Student: The target is IS222, an IS3-family protein from Pasteurellaceae, or possibly one domain of it. The site is mostly helical, with adjoining loops.

Target sequence: MVKLFTPEYKKQCVDMVLEGKHSVTQVCKMMRVSQSALNRWRRQFLAEQQGITPTAPAISAEQREIQRLRAENEQLRSDNALLKKVSAFLLEKS

Starting antibody Fv: VH: EVQLVESGGGLVQPGGSLRLSCAASGFTLSKDLMNWVRQAPGKGLEWVSWILGDNALKYYADSVKGRFTISRDNAKNSLSLQMNSLRDEDTAVYYCARGSVDDDDEESEVWGQGTTVTVSS VL: DIQMTQSPSSVSASVGDRVTITCRASQGIIDDVAWYQQKPGKAPKFLIYATDNLASGVPSRFSGSGSGTDFTLTISSLQPEDFATYYCLQDDGDTFTFGGGTKVEIK

In silico complex, binder last:
């Protein structure tokens, strides 16, 4: 069974485990998530704390903002490249 | 396409050292969970170690802890396993594998073909 | 560490048979097991994750179930390509543990 979870939900689950008040099994039951998913999210979050930007949507707010900024930057570079091509074409025709 | 290729296996004496390498293509190692898994002749699979991120988040099986070191070389996009103080029971085929990092799609894993380590006097 | 005990260690079966393989955890409650298929001389192939989810490209004749400490892999109608050794895998958050394996052989 594969489910889609928001980064905020994943963060809530991971925080519950890392705070030490709940076992992984308890969090899985409370939050209705599989143990393998929670273990994967915990590993991902710990890597993000060390500055690694994940392939999947980031769980930490800092890494989510980095992902957002990189996507925006890529779009702006693409738009700029297109504008340069159009400008060069127009100059060539003039 | 995503591909893993192991190398560095060979014959070594007990107490010796050997360094295994795993070259990745089609993806960047630093973002994915990477594993070493071994299989002794005629035996089952045994997980050895994993690494996630830039050489800081690592775990080892009790049987190899203190003797083996997993690491990655981001410039070469490769995974390494440094094996020291080798024992007869370390004789195995060693596989490199990418674990799943995605929880919202069909999961996939990538395994290499394996490299053989023989520890014998 | 958690030990994973697979049973049977081997099973002889014919094409078309229903085959069931069991994996039991030695302690704790685990609710998540992966399954792997391995043919001689080949790397393991990922079959099932999170107890009952088929990995990409795995035929629907494979299924998984279980909870607590007992988990099963079922092949509903055995095909010639299914003769292999099967392993369960448990993830405790820090380490992974494979079961001892179950060899499915032709009868």

Tutor: HC and LC mark the binder's heavy and light chains, each numbered sequentially. Every structure and effect here is computed, not measured. The baseline is the best design so far.

Student: Round 1 is HC D32L/L52E with LC D32M/D91Y. HC D32 has no stable contact, HC L52 rests on target R43 and A47, and LC D32 on target Q35 and S36. LC D91 hydrogen-bonds to target N39 and pairs with R43. Do these replacements reduce affinity?

Tutor: Yes, predicted affinity decreases, and no reliable pose emerges. Losing a salt bridge and a hydrophobic contact could both contribute.

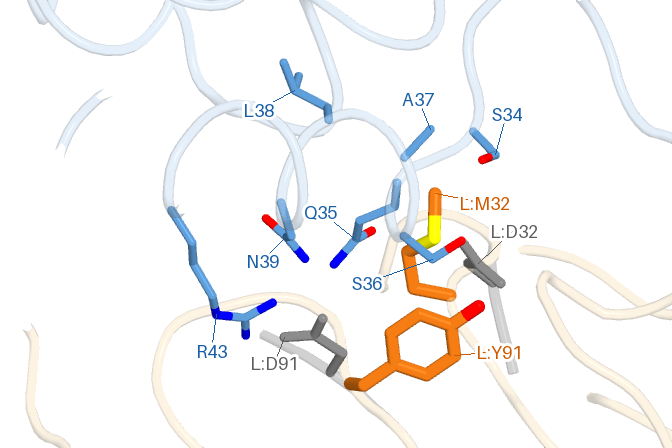
LC D32M/D91Y is overlaid on the earlier pose, with old side chains gray, new ones orange and target residues, including Q35, N39 and R43, blue. Here and below, any dashes link polar atoms that lie close in one sampled model; the description keeps to bonds found in a majority of the models.

Student: In round 2, is HC D54R with LC G93R likely to hurt the interaction? HC D54 has no regular partner, while the LC G93 backbone hydrogen-bonds to target R42 and R43.

Tutor: Yes, it is predicted to hurt, and the binder's placement is uncertain. Added arginines may be repelled by this arginine-rich helix.

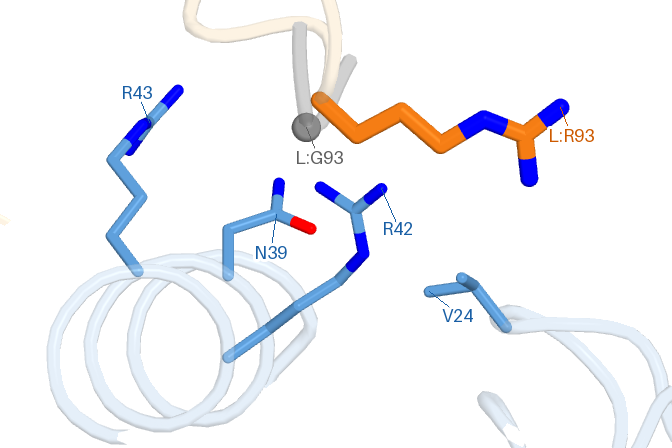
LC G93R is shown with target N39, R42 and R43.

Student: Round 3 combines HC S30T and LC D91E. The serine grazes target I52, and the aspartate holds target N39 and R43. Is binding better, or not?

Tutor: It is predicted to be far worse, with no dependable pose. Glutamate keeps the charge but reaches further, so length may matter here, though the threonine could share the blame.

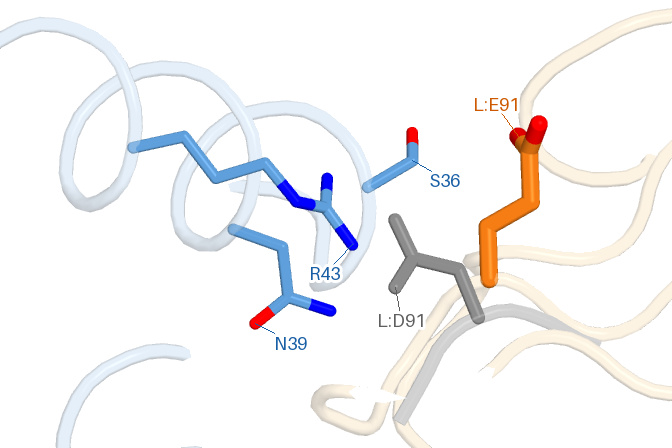
LC D91E is overlaid on the earlier pose near target S36, N39 and R43.

Student: Round 4 is HC E106Y with LC I29D/D31N/D52S. LC I29 lies against target T25 and LC D31 against target Q35; the other two lack stable contacts. Predict the effect on complex formation.

Tutor: It is predicted to be strongly favoured, and this becomes the baseline. HC Y106 hydrogen-bonds to target R40, the LC D29 backbone to target T25, and LC N31 to the backbone of target Q35. LC S52 stays unengaged, while HC D32 gains a hydrogen bond to target T55. The added polar bonds plausibly help, but no replacement can be credited alone.

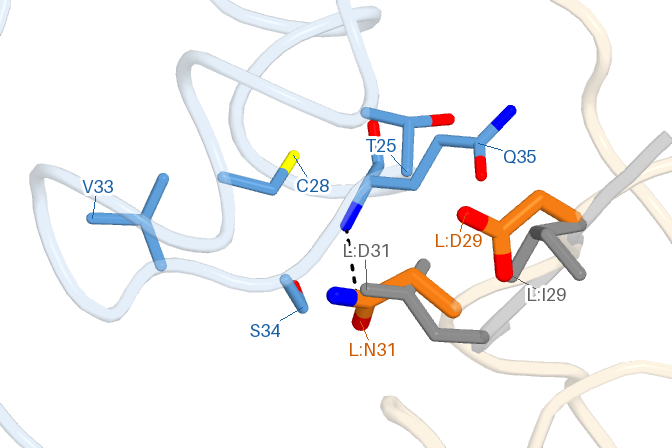
LC I29D/D31N is shown with target T25 and Q35.

Student: Round 5 is HC L57V/S100A with LC D91L/G93R. HC L57 covers target L46 and A47, HC S100 brushes target R40, and the LC pair holds target N39, R42 and R43. Does this variant bind more tightly than the baseline?

Tutor: No; predicted binding is far weaker, and the pose is unresolved. Removing an acid while adding a base beside the target's arginines is a likely cause.

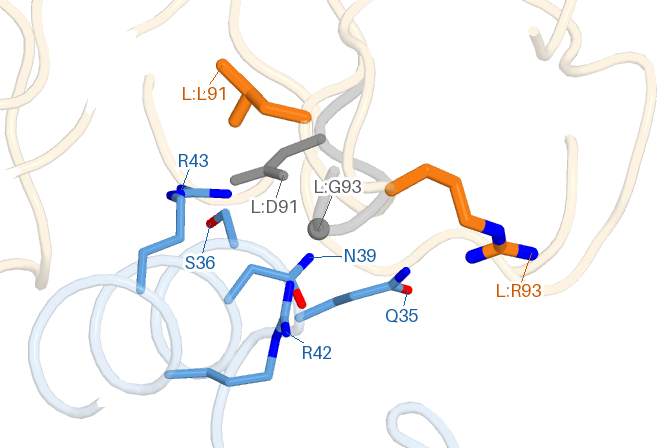
LC D91L/G93R is overlaid on the earlier pose near target N39, R42 and R43.

Student: In round 6, does HC D32E with LC N31H reduce affinity? The old residues hydrogen-bond to target T55 and the target Q35 backbone, respectively.

Tutor: Yes, modelled affinity decreases. HC E32 only grazes T55, and LC H31 lies against target T25, K29 and Q35. The wider contact apparently fails to repay the lost hydrogen bonds.

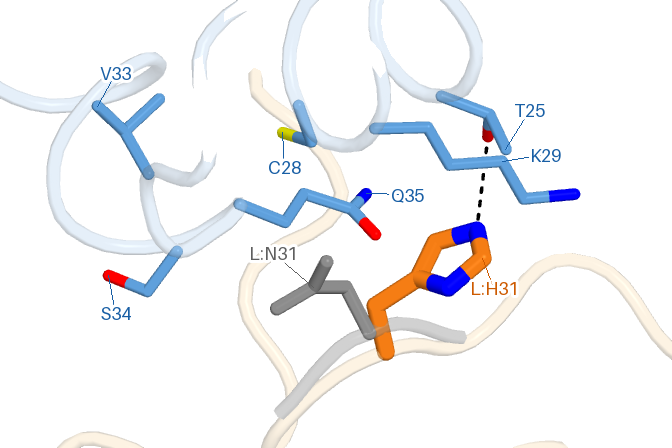
LC N31H is shown with target T25, K29 and Q35.

Student: Round 7 is HC W50Y/L57T with LC I30V/Y49L. HC W50 leans on target R43 and HC L57 on target L46 and A47. LC I30 skims target Q35, and framework LC Y49 has no stable partner. Is this likely to hurt?

Tutor: Yes, it is predicted to hurt badly. The binder shifts: HC Y50 and T57 hydrogen-bond to target R43 and Q50, respectively, LC V30 meets target C28 and K29, and LC L49 grazes target R40. Bonds to target T25 and T55 disappear. Polar contacts may be poor substitutes for the hydrophobic packing.

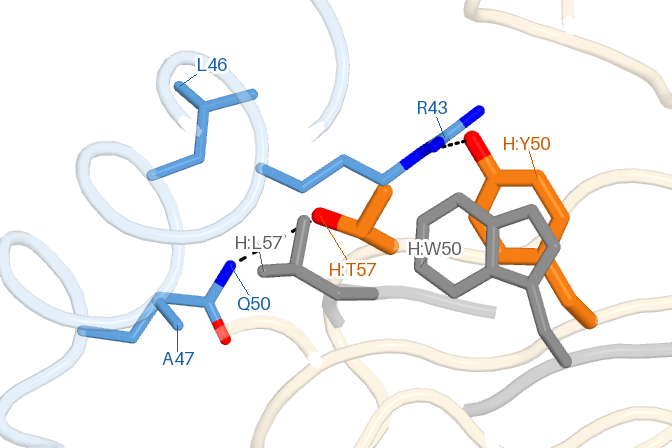
HC W50Y/L57T is shown with target R43, L46, A47 and Q50.

Student: Round 8 joins HC L52I and LC G93F. The leucine touches target R43 and A47, and the glycine backbone bonds to target R42 and R43. Is binding better, or not?

Tutor: Better, the prediction says, and both enter the baseline. HC I52 keeps the leucine's contacts. LC F93 retains the R43 backbone bond and spreads over target N39, R42, R43 and L46. LC F96 also meets R43, although LC D94 loses its salt bridge to R42. The new ring probably helps by burying surface, but it is not tested alone.

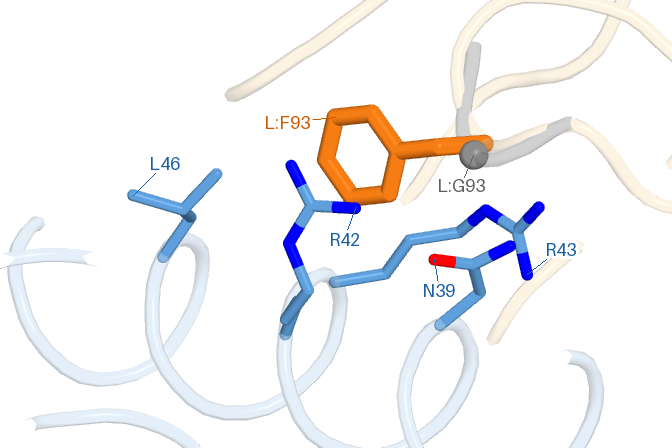
LC G93F is shown with target N39, R42, R43 and L46.

Student: Round 9 is LC D29T/D32E. LC D29 now forms a salt bridge with target K29, while LC D32 touches target S34 and hydrogen-bonds to Q35 and S36. What is predicted for complex formation?

Tutor: It is predicted to be strongly disfavoured. LC T29 merely brushes target T25 and Q35, and LC E32 keeps only S34. The HC D32 bond to target T55 also goes. Charge at LC 29 and a short reach at LC 32 may both matter.

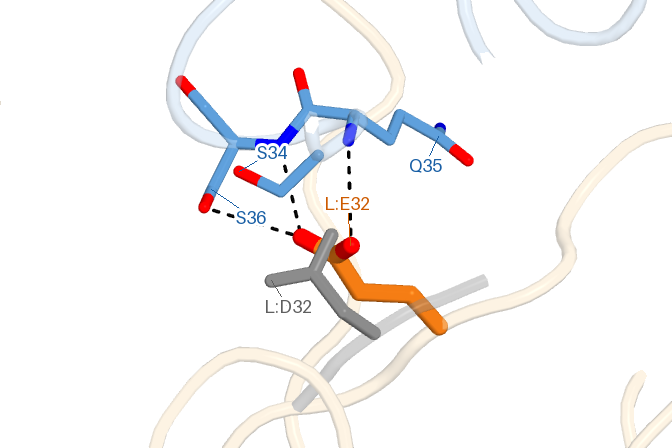
LC D32E is shown with target S34, Q35 and S36.

Student: Round 10 is HC D54S with LC D29I/I30V/N31D. HC D54 rests on target I52, LC D29 pairs with target K29, and LC I30 and N31 skim target Q35. Does this bind more tightly than the baseline?

Tutor: No; computed binding is much weaker. The binder moves, and none of the new residues holds a contact. Losing the K29 salt bridge may help unseat CDR-L1.

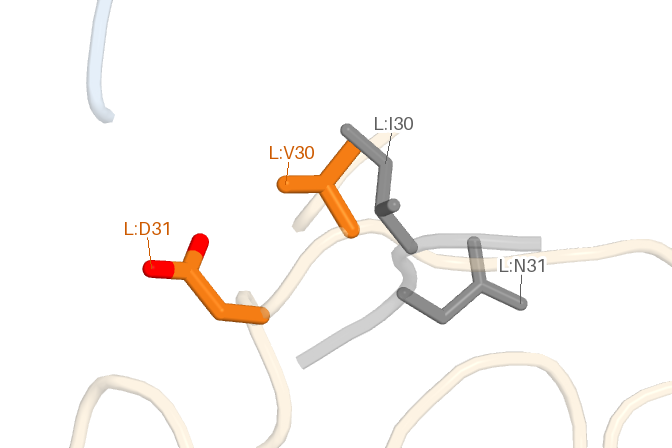
LC I30V/N31D is shown with the old binder overlaid on the new pose and no target residue near enough to draw.

Student: In round 11, does LC I30Q/D91Y reduce affinity? LC I30 grazes target Q35, while LC D91 engages target Q35, S36, N39 and R43.

Tutor: Yes, predicted affinity falls sharply, leaving no trustworthy pose. A bulky, neutral tyrosine probably cannot reproduce the aspartate's polar network.

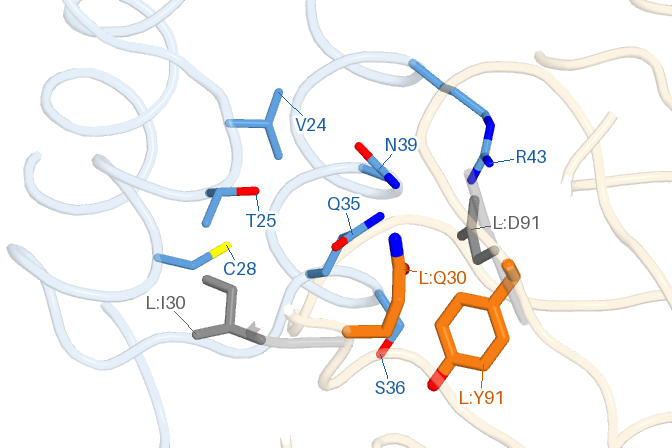
LC I30Q/D91Y is overlaid on the earlier pose near target Q35, N39 and R43.

Student: Round 12, LC D29G/D91L, replaces the acids paired with target K29 and R43. Is that likely to hurt?

Tutor: Yes, it is expected to hurt greatly. No clear pose forms, plausibly because neither new residue can make a salt bridge.

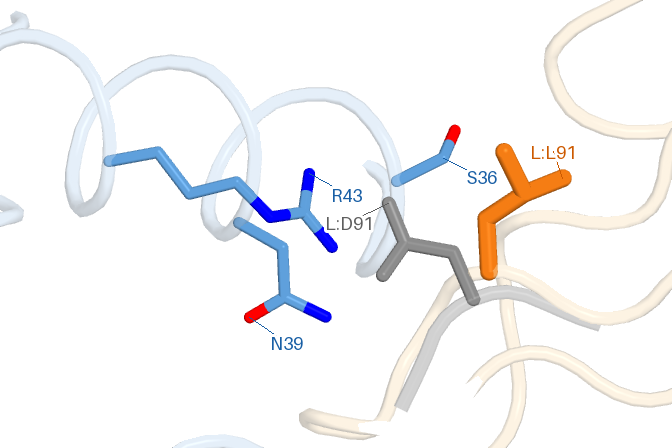
LC D91L is overlaid on the earlier pose near target S36, N39 and R43.

Student: Round 13 is HC L33Y/D102S. The leucine sits against target R43, and the aspartate pairs with target K10. Is binding better, or not?

Tutor: It is predicted to be worse. HC Y33 still meets R43, but HC S102 only brushes target K10, R40 and A56, and contacts with target Q50 and T55 vanish. The lost charge pair is a likely contributor.

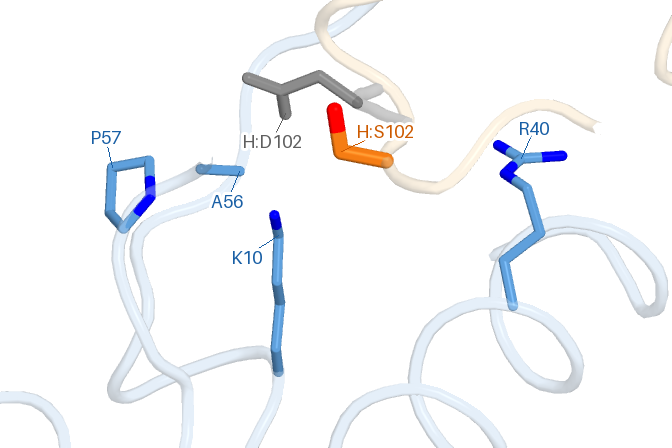
HC D102S is shown with target K10, R40 and A56.

Student: Round 14 is HC L33D/D103I. HC L33 touches target R43, while HC D103 bridges target K10 and R40 and hydrogen-bonds to W41. Predict the effect on complex formation.

Tutor: It is predicted to be heavily disfavoured. HC D33 scarcely reaches R43, and HC I103 just skims target V2 and R40. Isoleucine presumably leaves that basic patch unsatisfied, and lost leucine packing may add to the cost.

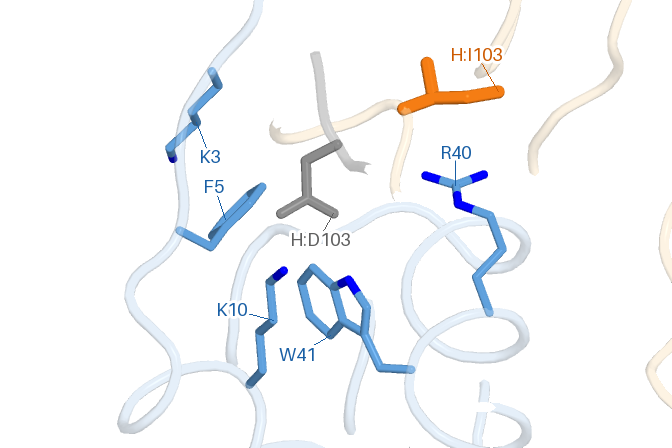
HC D103I is shown with target K10, R40 and W41.

Student: Round 15 is HC D103E with LC D29T/N31E/F93I. HC D103 holds target K10, R40 and W41. LC D29 pairs with target K29, LC N31 grazes target Q35, and LC F93 covers the helix around target R43. Is binding tighter than the baseline's?

Tutor: No; it is predicted to be far weaker. Without a credible pose the cause is unclear, though a longer acid, a lost charge pair and a missing ring are all candidates.

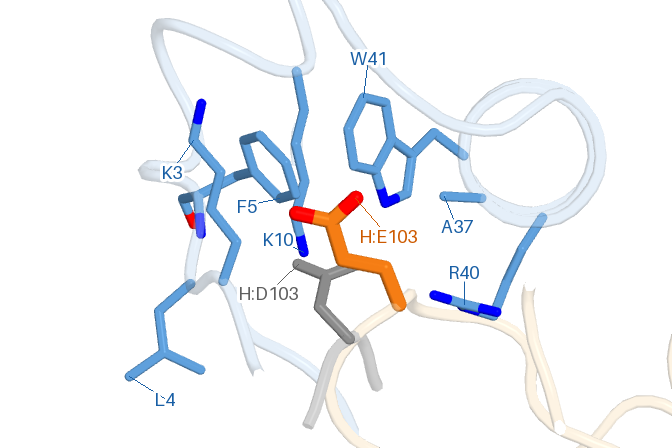
HC D103E is overlaid on the earlier pose near target K10, R40 and W41.

Student: In round 16, does HC Y106N with LC F96M reduce affinity? The tyrosine now rests on target V2, and the phenylalanine on target R43.

Tutor: No, predicted affinity seems about steady, and the baseline stays. HC N106 has no stable contact and LC M96 hardly reaches R43. LC D91 loses a hydrogen bond to target N39, while LC D32 gains packing against target S36. Both rings appear dispensable here.

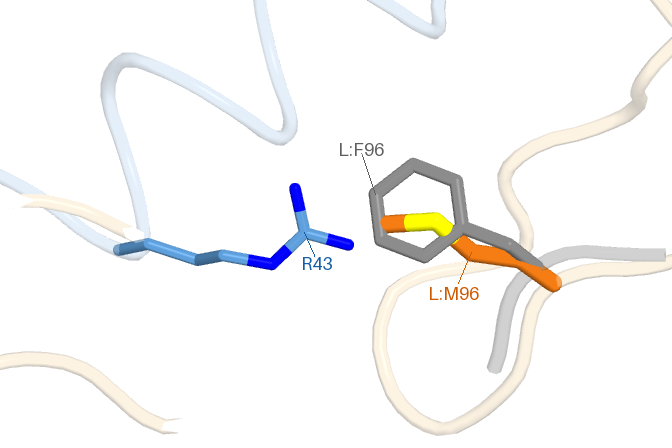
LC F96M is shown with target R43.

Student: Which design is best overall?

Tutor: The round 8 design, which carries HC L52I/E106Y and LC I29D/D31N/D52S/G93F and is predicted to bind far better than the start.

Its sequence: VH: EVQLVESGGGLVQPGGSLRLSCAASGFTLSKDLMNWVRQAPGKGLEWVSWIIGDNALKYYADSVKGRFTISRDNAKNSLSLQMNSLRDEDTAVYYCARGSVDDDDYESEVWGQGTTVTVSS VL: DIQMTQSPSSVSASVGDRVTITCRASQGDINDVAWYQQKPGKAPKFLIYATSNLASGVPSRFSGSGSGTDFTLTISSLQPEDFATYYCLQDDFDTFTFGGGTKVEIK

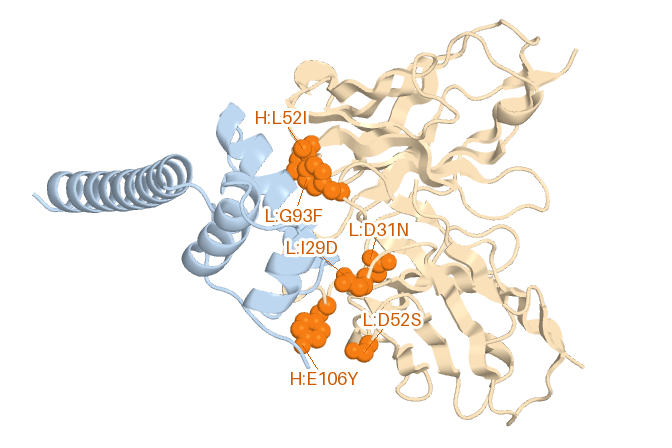
The final complex has the target pale blue, the binder pale orange and side chains that differ from the start as orange spheres.

Student: What does this target want from a binder?

Tutor: The predictions favour aspartates facing its basic residues: LC D91 at target R43, LC D29 at target K29, HC D102 at target K10, and HC D103 at target K10 and R40. Aspartate also suits hydrogen bonding, from LC D32 to target Q35 and S36 and from HC D32 to target T55.

Around target R43, L46 and A47, they favour hydrophobic packing from HC L33, W50, I52 and L57, with an aromatic ring at LC 93. HC 106 and LC 96 look more tolerant.

They argue against arginine at LC 93, removing the paired acids, and lengthening interface aspartates to glutamate. Every round that replaces LC D91 fares worse. Since the replacements always come in groups, each single-position preference remains an inference.